# Side-chain swaps in a nanobody against Rpo11

The target is DNA-directed RNA polymerase subunit Rpo11 from Nitrososphaerota.

Target sequence: MKAELENYKSNEVNLNVSEDISILYIVQHELLNQKEVEFAGVVLKHQLKEDFSFRIVTKKSKPLDVLHKALQSSSDNAVKVKEMIESEINKEKSAGSA

Starting nanobody, numbered sequentially: QVQLVESGGGLVQPGGSLRLSCAASGFTISDYPTTWVRQAPGKGPEWIATILRSGSTLYDDSTKGRFTISRDNAKNTLYLQMTSLKPEDTALYYCAKGKHKHFFDFYGGDYYRGPGTQVTVSS

Predicted structure:
Amino acid sequence: MKAELENYKSNEVNLNVSEDISILYIVQHELLNQKEVEFAGVVLKHQLKEDFSFRIVTKKSKPLDVLHKALQSSSDNAVKVKEMIESEINKEKSAGSA
Amino acid sequence: QVQLVESGGGLVQPGGSLRLSCAASGFTISDYPTTWVRQAPGKGPEWIATILRSGSTLYDDSTKGRFTISRDNAKNTLYLQMTSLKPEDTALYYCAKGKHKHFFDFYGGDYYRGPGTQVTVSS
């Protein structure tokens, strides 16, 4: 996955992402939970190239700060899911050996 | 019912200017992000600019500095002022209204749009 950050204004950044749009939707969900986020959206530049523009606009906070917080929350959620799945795998190993 | 009707397209020489209009009905234009999109034959849709509820404006890099999005809330109308037009700007231009007040899902195609107005830039 390739990602490139562009600062447009004190309250606006753009993230150019190639390859997979799914991570952008996950991050967008976490961004929209923050009151300081006025807009978070994916803009398709070239569908055949899978080249996406992800725009973040804040009210007053620095866009990179809100993005970092959203990324951290997304990562924490992924770890939580991983731990739940590992628990179930361990239960199946125990059940299968019996 | 939501309706969007574009106008102001036409034939223009390279370097020329056009102003597109999008008359909105069925919703208050200042309550939602509203967007200009273009589509050339045989290509996917291409985002140009969005104006937010606050009045803040967002632009794609390829047209930034040449195109300006604005609106007139009293007329419930969205505008796109285009300058320094190039042959590669030739496309069907349409306006779009997202279904949400804080984001616009352009990729999913989950938005209202008009039939568009043709802009042709002949070299």
């Amino acid at each position: 996955m390739k990602a490139e950050l562009e600062n447009y204004k004190s309250n606006e950044v753009n993230l150019n992402v190639s390859e997979d749009i799914s991570i952008l939707y996950i991050v967008q969900h976490e961004l929209l939970n923050q009151k300081e986020v006025e807009f978070a959206g994916v803009v398709l530049k070239h569908q055949l190239k899978e080249d996406f523009s992800f725009r973040i606009v804040t009210k007053k906070s620095k866009p990179l700060d809100v993005l970092h917080k959203a990324l951290q929350s997304s990562s924490d959620n992924a770890v939580k899911v991983k731990e739940m799945i590992e628990s179930e795998i361990n239960k199946e190993k125990s059940a299968g050996s019996a | 019912q939501v309706q969007l009707v574009e106008s102001g397209g036409g034939l223009v020489q390279p370097g020329g200017s056009l102003r597109l209009s999008c008359a909105a009905s069925g919703f208050t234009i200042s309550d939602y992000p509203t967007t200009w999109v273009r589509q050339a034959p045989g290509k996917g849709p291409e985002w140009i600019a969005t104006i937010l509820r606050s009045g803040s404006t967002l632009y794609d890099d390829s047209t930034k500095g040449r195109f300006t999005i604005s609106r007139d809330n009293a007329k419930n109308t969205l505008y796109l002022q285009m300058t320094s037009l190039k042959p590669e700007d030739t496309a069907l231009y349409y306006c779009a209204k997202g279904k949400h007040k804080h984001f616009f899902d352009f990729y999913g195609g989950d938005y209202y749009r008009g039939p568009g107005t043709q802009v042709t830039v002949s070299s």

All structures and outcomes here are computed predictions, and none has been confirmed by experiment.

## Mutant 1

Q: What does p.Phe104Leu, in the nanobody's CDR3, do to the starting baseline?

A: It ranks worse and is dropped. Phe104 rests against target Phe39, whereas the leucine mutant cannot be placed reliably. The smaller side chain may give up useful contact between aromatic rings.

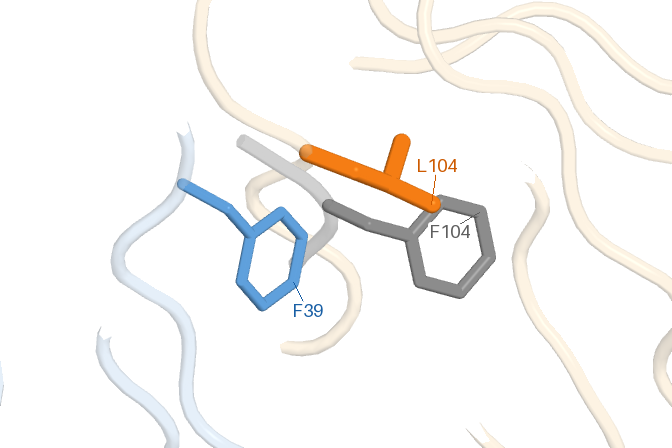
The p.Phe104Leu swap beside target Phe39, with the old side chain gray, the new one orange and the target blue. In every panel, a dashed line is a polar contact in that particular model; the description keeps to bonds found in a majority of the models.

## Mutant 2

Q: How does the neighboring swap p.Phe103Pro fare?

A: The calculation disfavors it, so the baseline stays. Phe103 lies against target Leu32, and the mutant's pose is uncertain. Proline restricts the backbone and removes its amide hydrogen, which could matter as much as losing the aromatic ring.

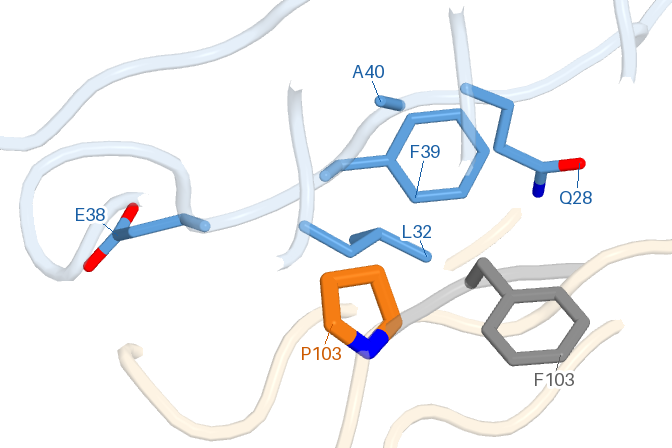
The p.Phe103Pro swap with target Gln28, Leu32 and Phe39.

## Mutant 3

Q: What follows from combining p.Leu52Trp in CDR2 with p.Phe103Ala and p.Tyr107Ile in CDR3?

A: A predicted loss, and none is kept. In the baseline, Leu52 meets target Glu38, Phe39 and Val57, Phe103 meets target Leu32, and Tyr107 meets target Ile21, Leu44 and Phe52. These largely hydrophobic contacts are all reshaped at once, and no dependable pose shows which swap is responsible.

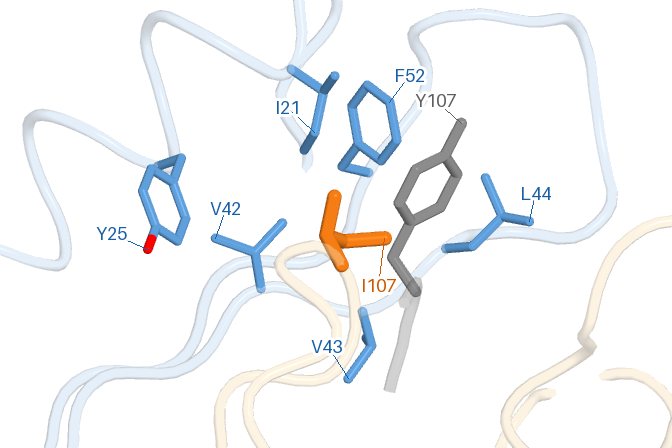
The p.Tyr107Ile swap with target Ile21, Leu44 and Phe52.

## Mutant 4

Q: How do p.Ser56Arg in CDR2 and p.Gly98Ala and p.His102Gly in CDR3 rank together?

A: About level with the baseline, which stays. Ser56 only grazes target Glu38, Gly98 has no lasting partner, and His102 brushes target Leu32 and Glu38 through Ala40. There may be little to lose here, although the mutant's placement is uncertain.

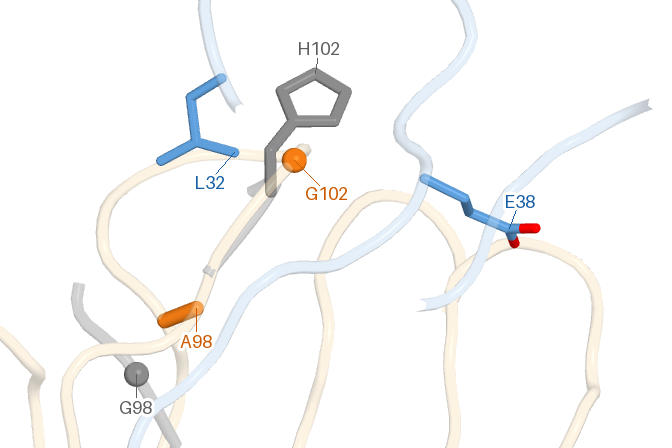
The p.His102Gly and p.Gly98Ala swaps with target Leu32 and Glu38.

## Mutant 5

Q: What happens when CDR2 takes p.Leu52Phe, p.Ser56Thr and p.Leu58Phe?

A: Predicted affinity is lower, and the swaps are discarded. Both leucines sit against target Phe39 and Val57, while Ser56 hardly reaches target Glu38. Rigid rings might crowd this patch, but no reliable pose confirms that.

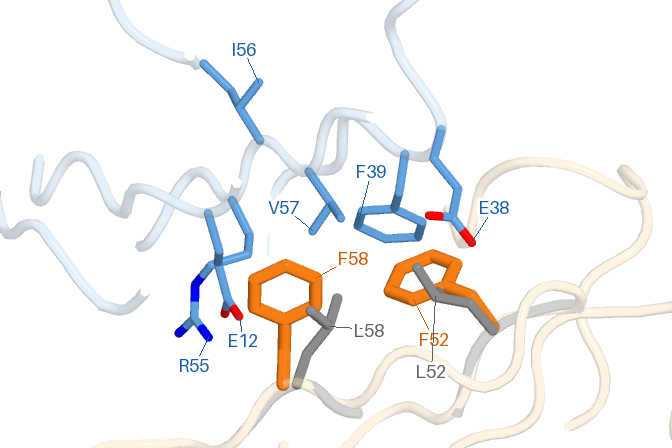
The p.Leu58Phe and p.Leu52Phe swaps, overlaid on the baseline pose, with target Glu38, Phe39 and Val57.

## Mutant 6

Q: What is the effect of p.Tyr107Phe in CDR3?

A: The mutant is a poorer predicted binder, so tyrosine stays. Tyr107 nestles against target Ile21, Leu44 and Phe52. Only its hydroxyl is removed, and those packing contacts do not explain the loss. The mutant's own pose is unresolved.

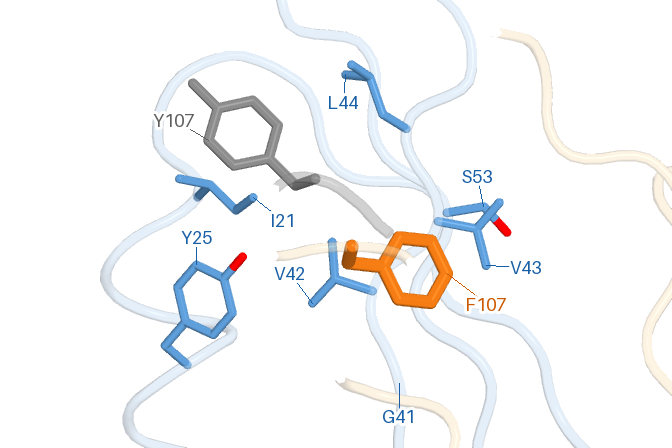
The p.Tyr107Phe swap, overlaid on the baseline pose, with target Ile21, Tyr25 and Leu44.

## Mutant 7

Q: Where do the CDR2 swaps p.Leu52Asn, p.Thr57Tyr and p.Leu58Asn leave the design?

A: It ranks worse, and the baseline holds. Thr57 only skims target Lys9 and Glu12, but the leucines cover target Phe39 and Val57. Polar amides plausibly suit that greasy surface less well, though the swaps are not separated and yield no trustworthy pose.

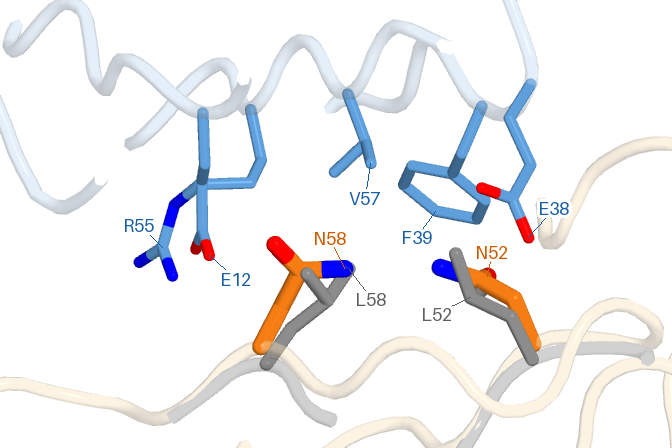
The p.Leu58Asn and p.Leu52Asn swaps, overlaid on the baseline pose, with target Phe39 and Val57.

## Mutant 8

Q: How does CDR3 respond to p.His102Tyr with p.Phe104Trp?

A: Predicted affinity is essentially unchanged, and neither is adopted. Tyr102 brushes target Leu32 and Glu38 through Ala40 as histidine does, and Trp104 keeps the contact with target Phe39. The larger rings find no new partners.

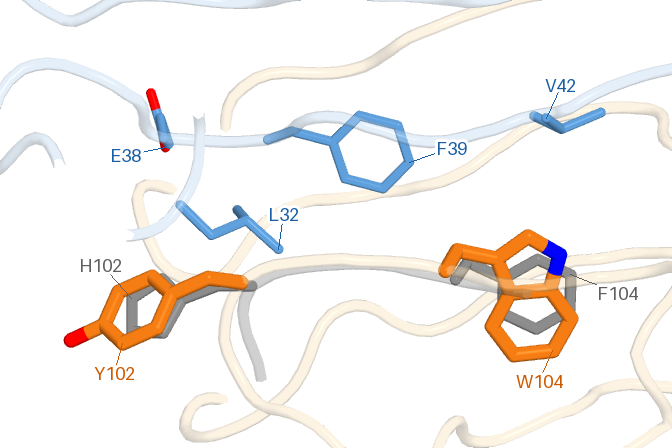
The p.Phe104Trp and p.His102Tyr swaps with target Leu32, Glu38 and Phe39.

## Mutant 9

Q: What does p.Phe106Leu in CDR3 bring?

A: A predicted gain, making this the new baseline. Phe106 presses on target Val43 and Leu44, whereas Leu106 only lightly touches target Val42 and Leu44. Elsewhere, binder His102 gains hydrogen bonds to the backbone of target Glu38 and Ala40, and the backbone of binder Ser54 bonds to Glu38. The smaller side chain may let the loops settle into better register.

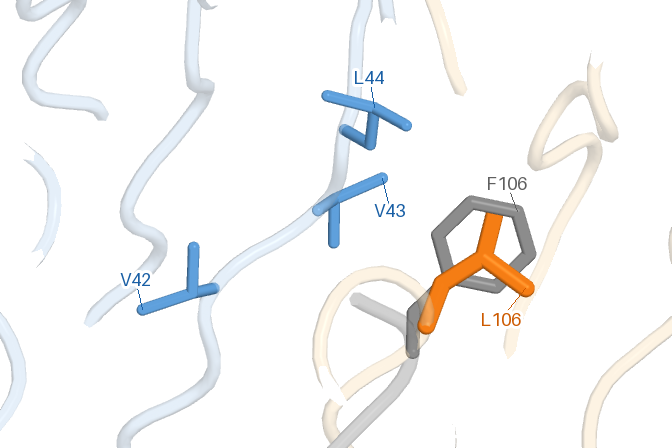
The p.Phe106Leu swap with target Val42, Val43 and Leu44.

## Mutant 10

Q: With Leu106 in place, how does p.Asp105Asn compare?

A: It ranks about the same and is not retained. Asp105 packs against and hydrogen-bonds to target Tyr25. Asn105 instead bonds to target Gln28 and the Val42 backbone, while the backbone of binder Gly44 gains a bond to target Gln47. The trade appears even.

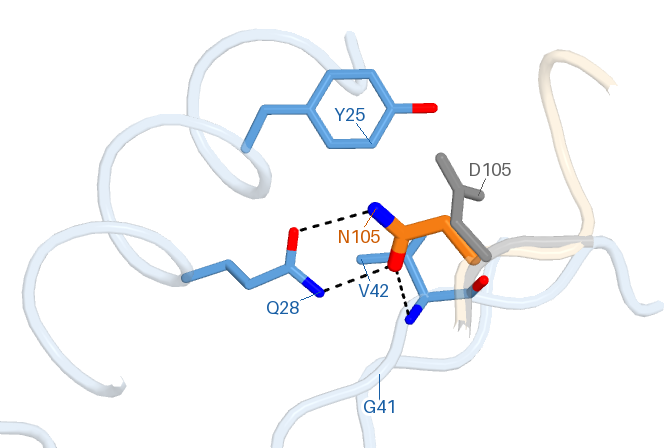
The p.Asp105Asn swap with target Tyr25, Gln28 and Val42.

## Mutant 11

Q: What does the calculation make of p.His102Arg with p.Asp105His in CDR3?

A: It favors the pair, and both enter the baseline. Arg102 keeps the main-chain bond to target Ala40, exchanges the bond to the Glu38 backbone for bonds to the backbone of target Leu32, Gln34 and Val37, and lies along Leu32 and Glu38. Arginine's long reach and hydrogen-bond donors suit exposed carbonyls.

His105 gives up the hydrogen bond to target Tyr25, but contacts Tyr25, Gly41 and Val42 and bonds to Gln28. Either swap could contribute.

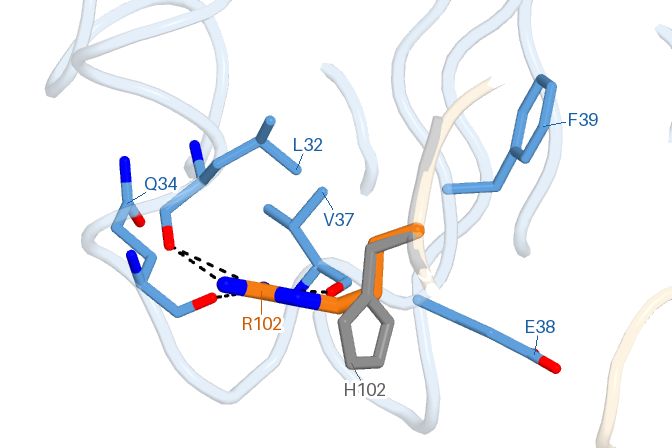
The p.His102Arg swap with target Leu32, Gln34, Val37 and Glu38.

## Mutant 12

Q: How do p.Phe103Ser, p.His105Asn and p.Gly109Ala, all in CDR3, fare together?

A: The mutant is a better predicted binder, and all three carry forward. Ser103 only grazes target Gln28 and Leu32, where phenylalanine packs. Asn105 keeps target Tyr25 and Gln28 as partners and bonds to the Val42 backbone. Position 109 still makes no stable contact.

Binder Phe104 gains a main-chain bond with target Val42, His100 meets target Leu32, and Asp60 forms a salt bridge with target Lys45, while Thr57 loses its backbone bond to target Lys9. The loop may fit better overall, but no single swap can be credited.

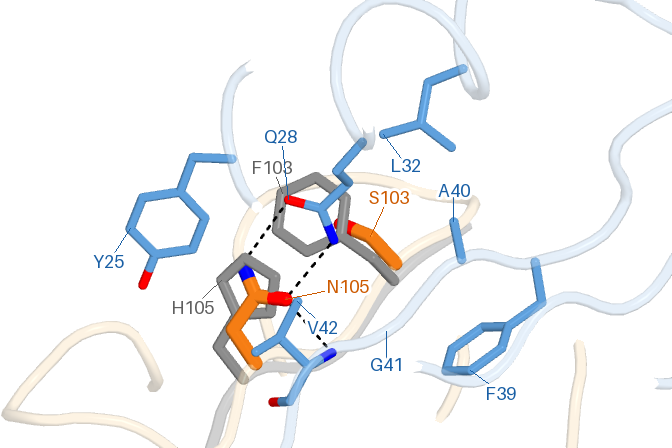
The p.His105Asn and p.Phe103Ser swaps with target Tyr25, Gln28, Leu32 and Val42.

## Mutant 13

Q: What comes of p.Ser54Val in CDR2?

A: The ranking hardly moves, and serine stays. Valine replaces a hydrogen bond to target Glu38 with packing. Binder Leu52 loses its contact with that glutamate, but binder Arg53 gains a salt bridge to it, which may compensate.

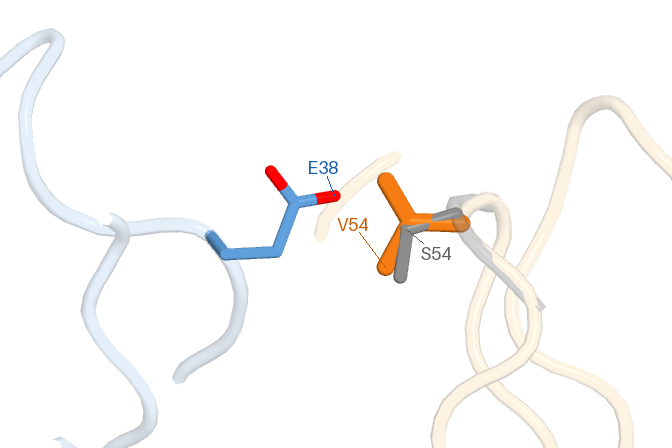
The p.Ser54Val swap with target Glu38.

## Mutant 14

Q: How does pairing p.Arg102Asn with p.Asn105Asp in CDR3 turn out?

A: Predicted affinity is lower, so neither is kept. Asn102 bonds to the backbone of target Glu38 and Ala40 but lacks arginine's bonds to target Leu32, Gln34 and Val37. Asp105 retains asparagine's contacts, although binder Asp110 loses its bond to target Tyr25. Since aspartate and asparagine rank alike in mutant 10, the shorter reach at 102 is the likelier cause.

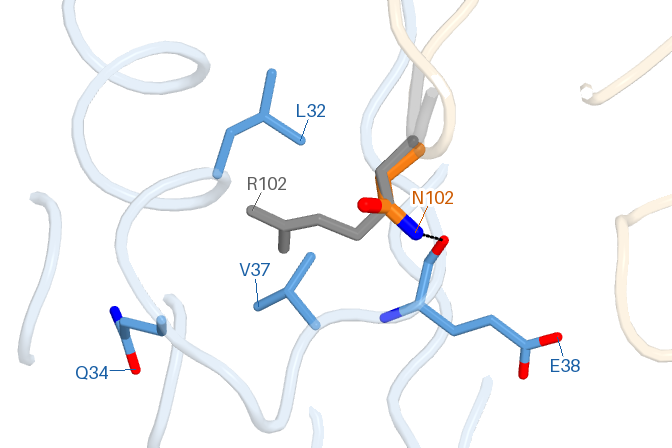
The p.Arg102Asn swap with target Leu32, Gln34, Val37 and Glu38.

## Mutant 15

Q: What results from p.Leu52Asp and p.Ser56Gly in CDR2, plus p.Ser103Arg in CDR3?

A: A large predicted loss, leaving the baseline intact. Asp52 keeps target Phe39 but loses Glu38 and Val57, Gly56 has no steady partner, and Arg103 leans on target Gln28 and Leu32. Binder Ser54, Leu58 and Asp60 lose their respective links to target Glu38, Val57 and Lys45. A carboxylate beside Glu38 and a hydrophobic patch is a plausible culprit, though it is not tested alone.

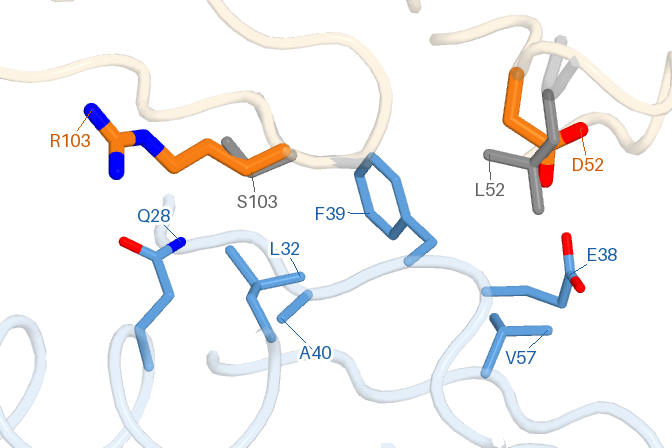
The p.Ser103Arg and p.Leu52Asp swaps with target Gln28, Leu32, Glu38, Phe39 and Val57.

## Mutant 16

Q: How does p.Leu58Asn in CDR2 rank on its own?

A: Worse, so leucine remains. Leu58 lies against target Glu12, Phe39 and Val57, while Asn58 hydrogen-bonds to Glu12 and rests on target Arg55. The polar bond apparently does not repay the lost hydrophobic contact.

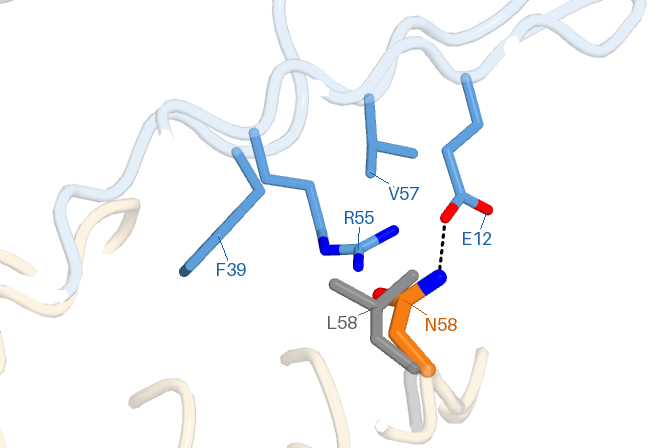
The p.Leu58Asn swap with target Glu12, Phe39, Arg55 and Val57.

## Mutant 17

Q: What happens with p.Ser56Arg in CDR2 alongside p.Arg102Lys and p.Ser103Phe in CDR3?

A: The calculation strongly disfavors the set, and it is dropped. Arg56 gains a salt bridge to target Glu38 and a bond to the target's Thr58 backbone, and Phe103 packs against target Gln28 and Leu32. Lys102 keeps the backbone bonds to target Gln34, Val37 and Ala40, but not Leu32.

Binder Leu106 also loses its main-chain bond with target Leu44, and Asp110 its bond to target Tyr25. Disturbed CDR3 pairing may outweigh the added contacts, but the responsible swap is unclear.

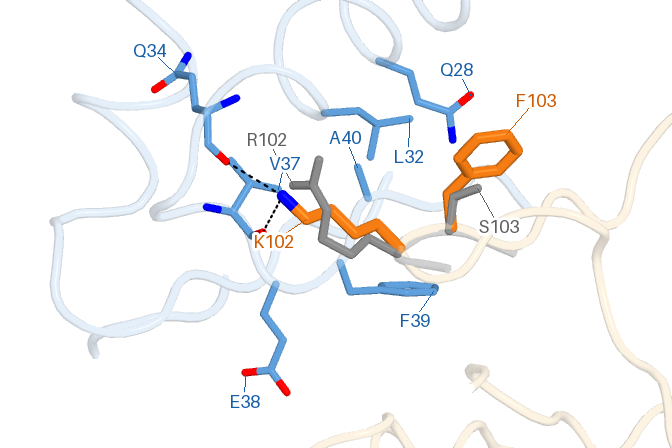
The p.Arg102Lys and p.Ser103Phe swaps with target Gln28, Leu32, Gln34 and Val37.

## What this target wants from a binder

The best design is mutant 12, which ranks far better than the start. It carries p.His102Arg, p.Phe103Ser, p.Asp105Asn, p.Phe106Leu and p.Gly109Ala, and its interface is predicted with confidence.

Final sequence: QVQLVESGGGLVQPGGSLRLSCAASGFTISDYPTTWVRQAPGKGPEWIATILRSGSTLYDDSTKGRFTISRDNAKNTLYLQMTSLKPEDTALYYCAKGKHKRSFNLYGADYYRGPGTQVTVSS

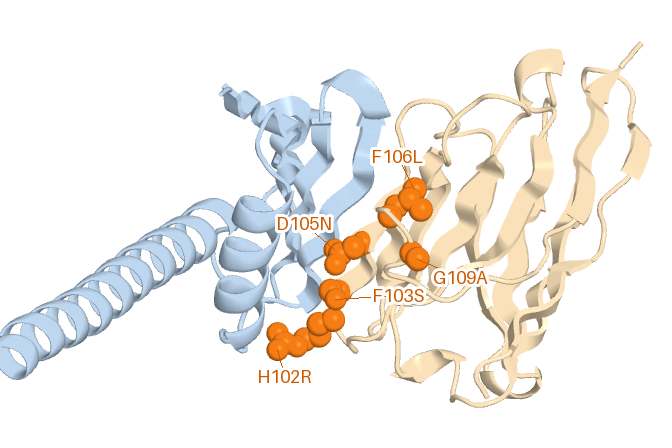
The final complex, with the target pale blue, the binder pale orange and side chains that differ from the start as orange spheres.

The predictions favor a CDR3 whose backbone, at 102, 104 and 106, pairs with the target strand at Ala40, Val42 and Leu44. Leucine is preferred to phenylalanine at 106, the only gain isolated to one swap. Arg102 reaching the target backbone, a small Ser103 and a hydrogen-bonding Asn105 are favored in combination. Position 104 appears to need an aromatic ring against target Phe39, and 107 prefers tyrosine.

In CDR2, the predictions favor leucines at 52 and 58 over target Phe39 and Val57, while 54 accepts serine or valine. Framework Trp47 rests on target Val43 and Arg55, and Asp60 pairs with target Lys45, though neither is varied.

The calculation argues against leucine at 104, proline at 103, phenylalanine at 107 and asparagine at 58. With less certainty, because the swaps come in groups, it also disfavors polar or bulky aromatic residues at 52 and shorter replacements for Arg102.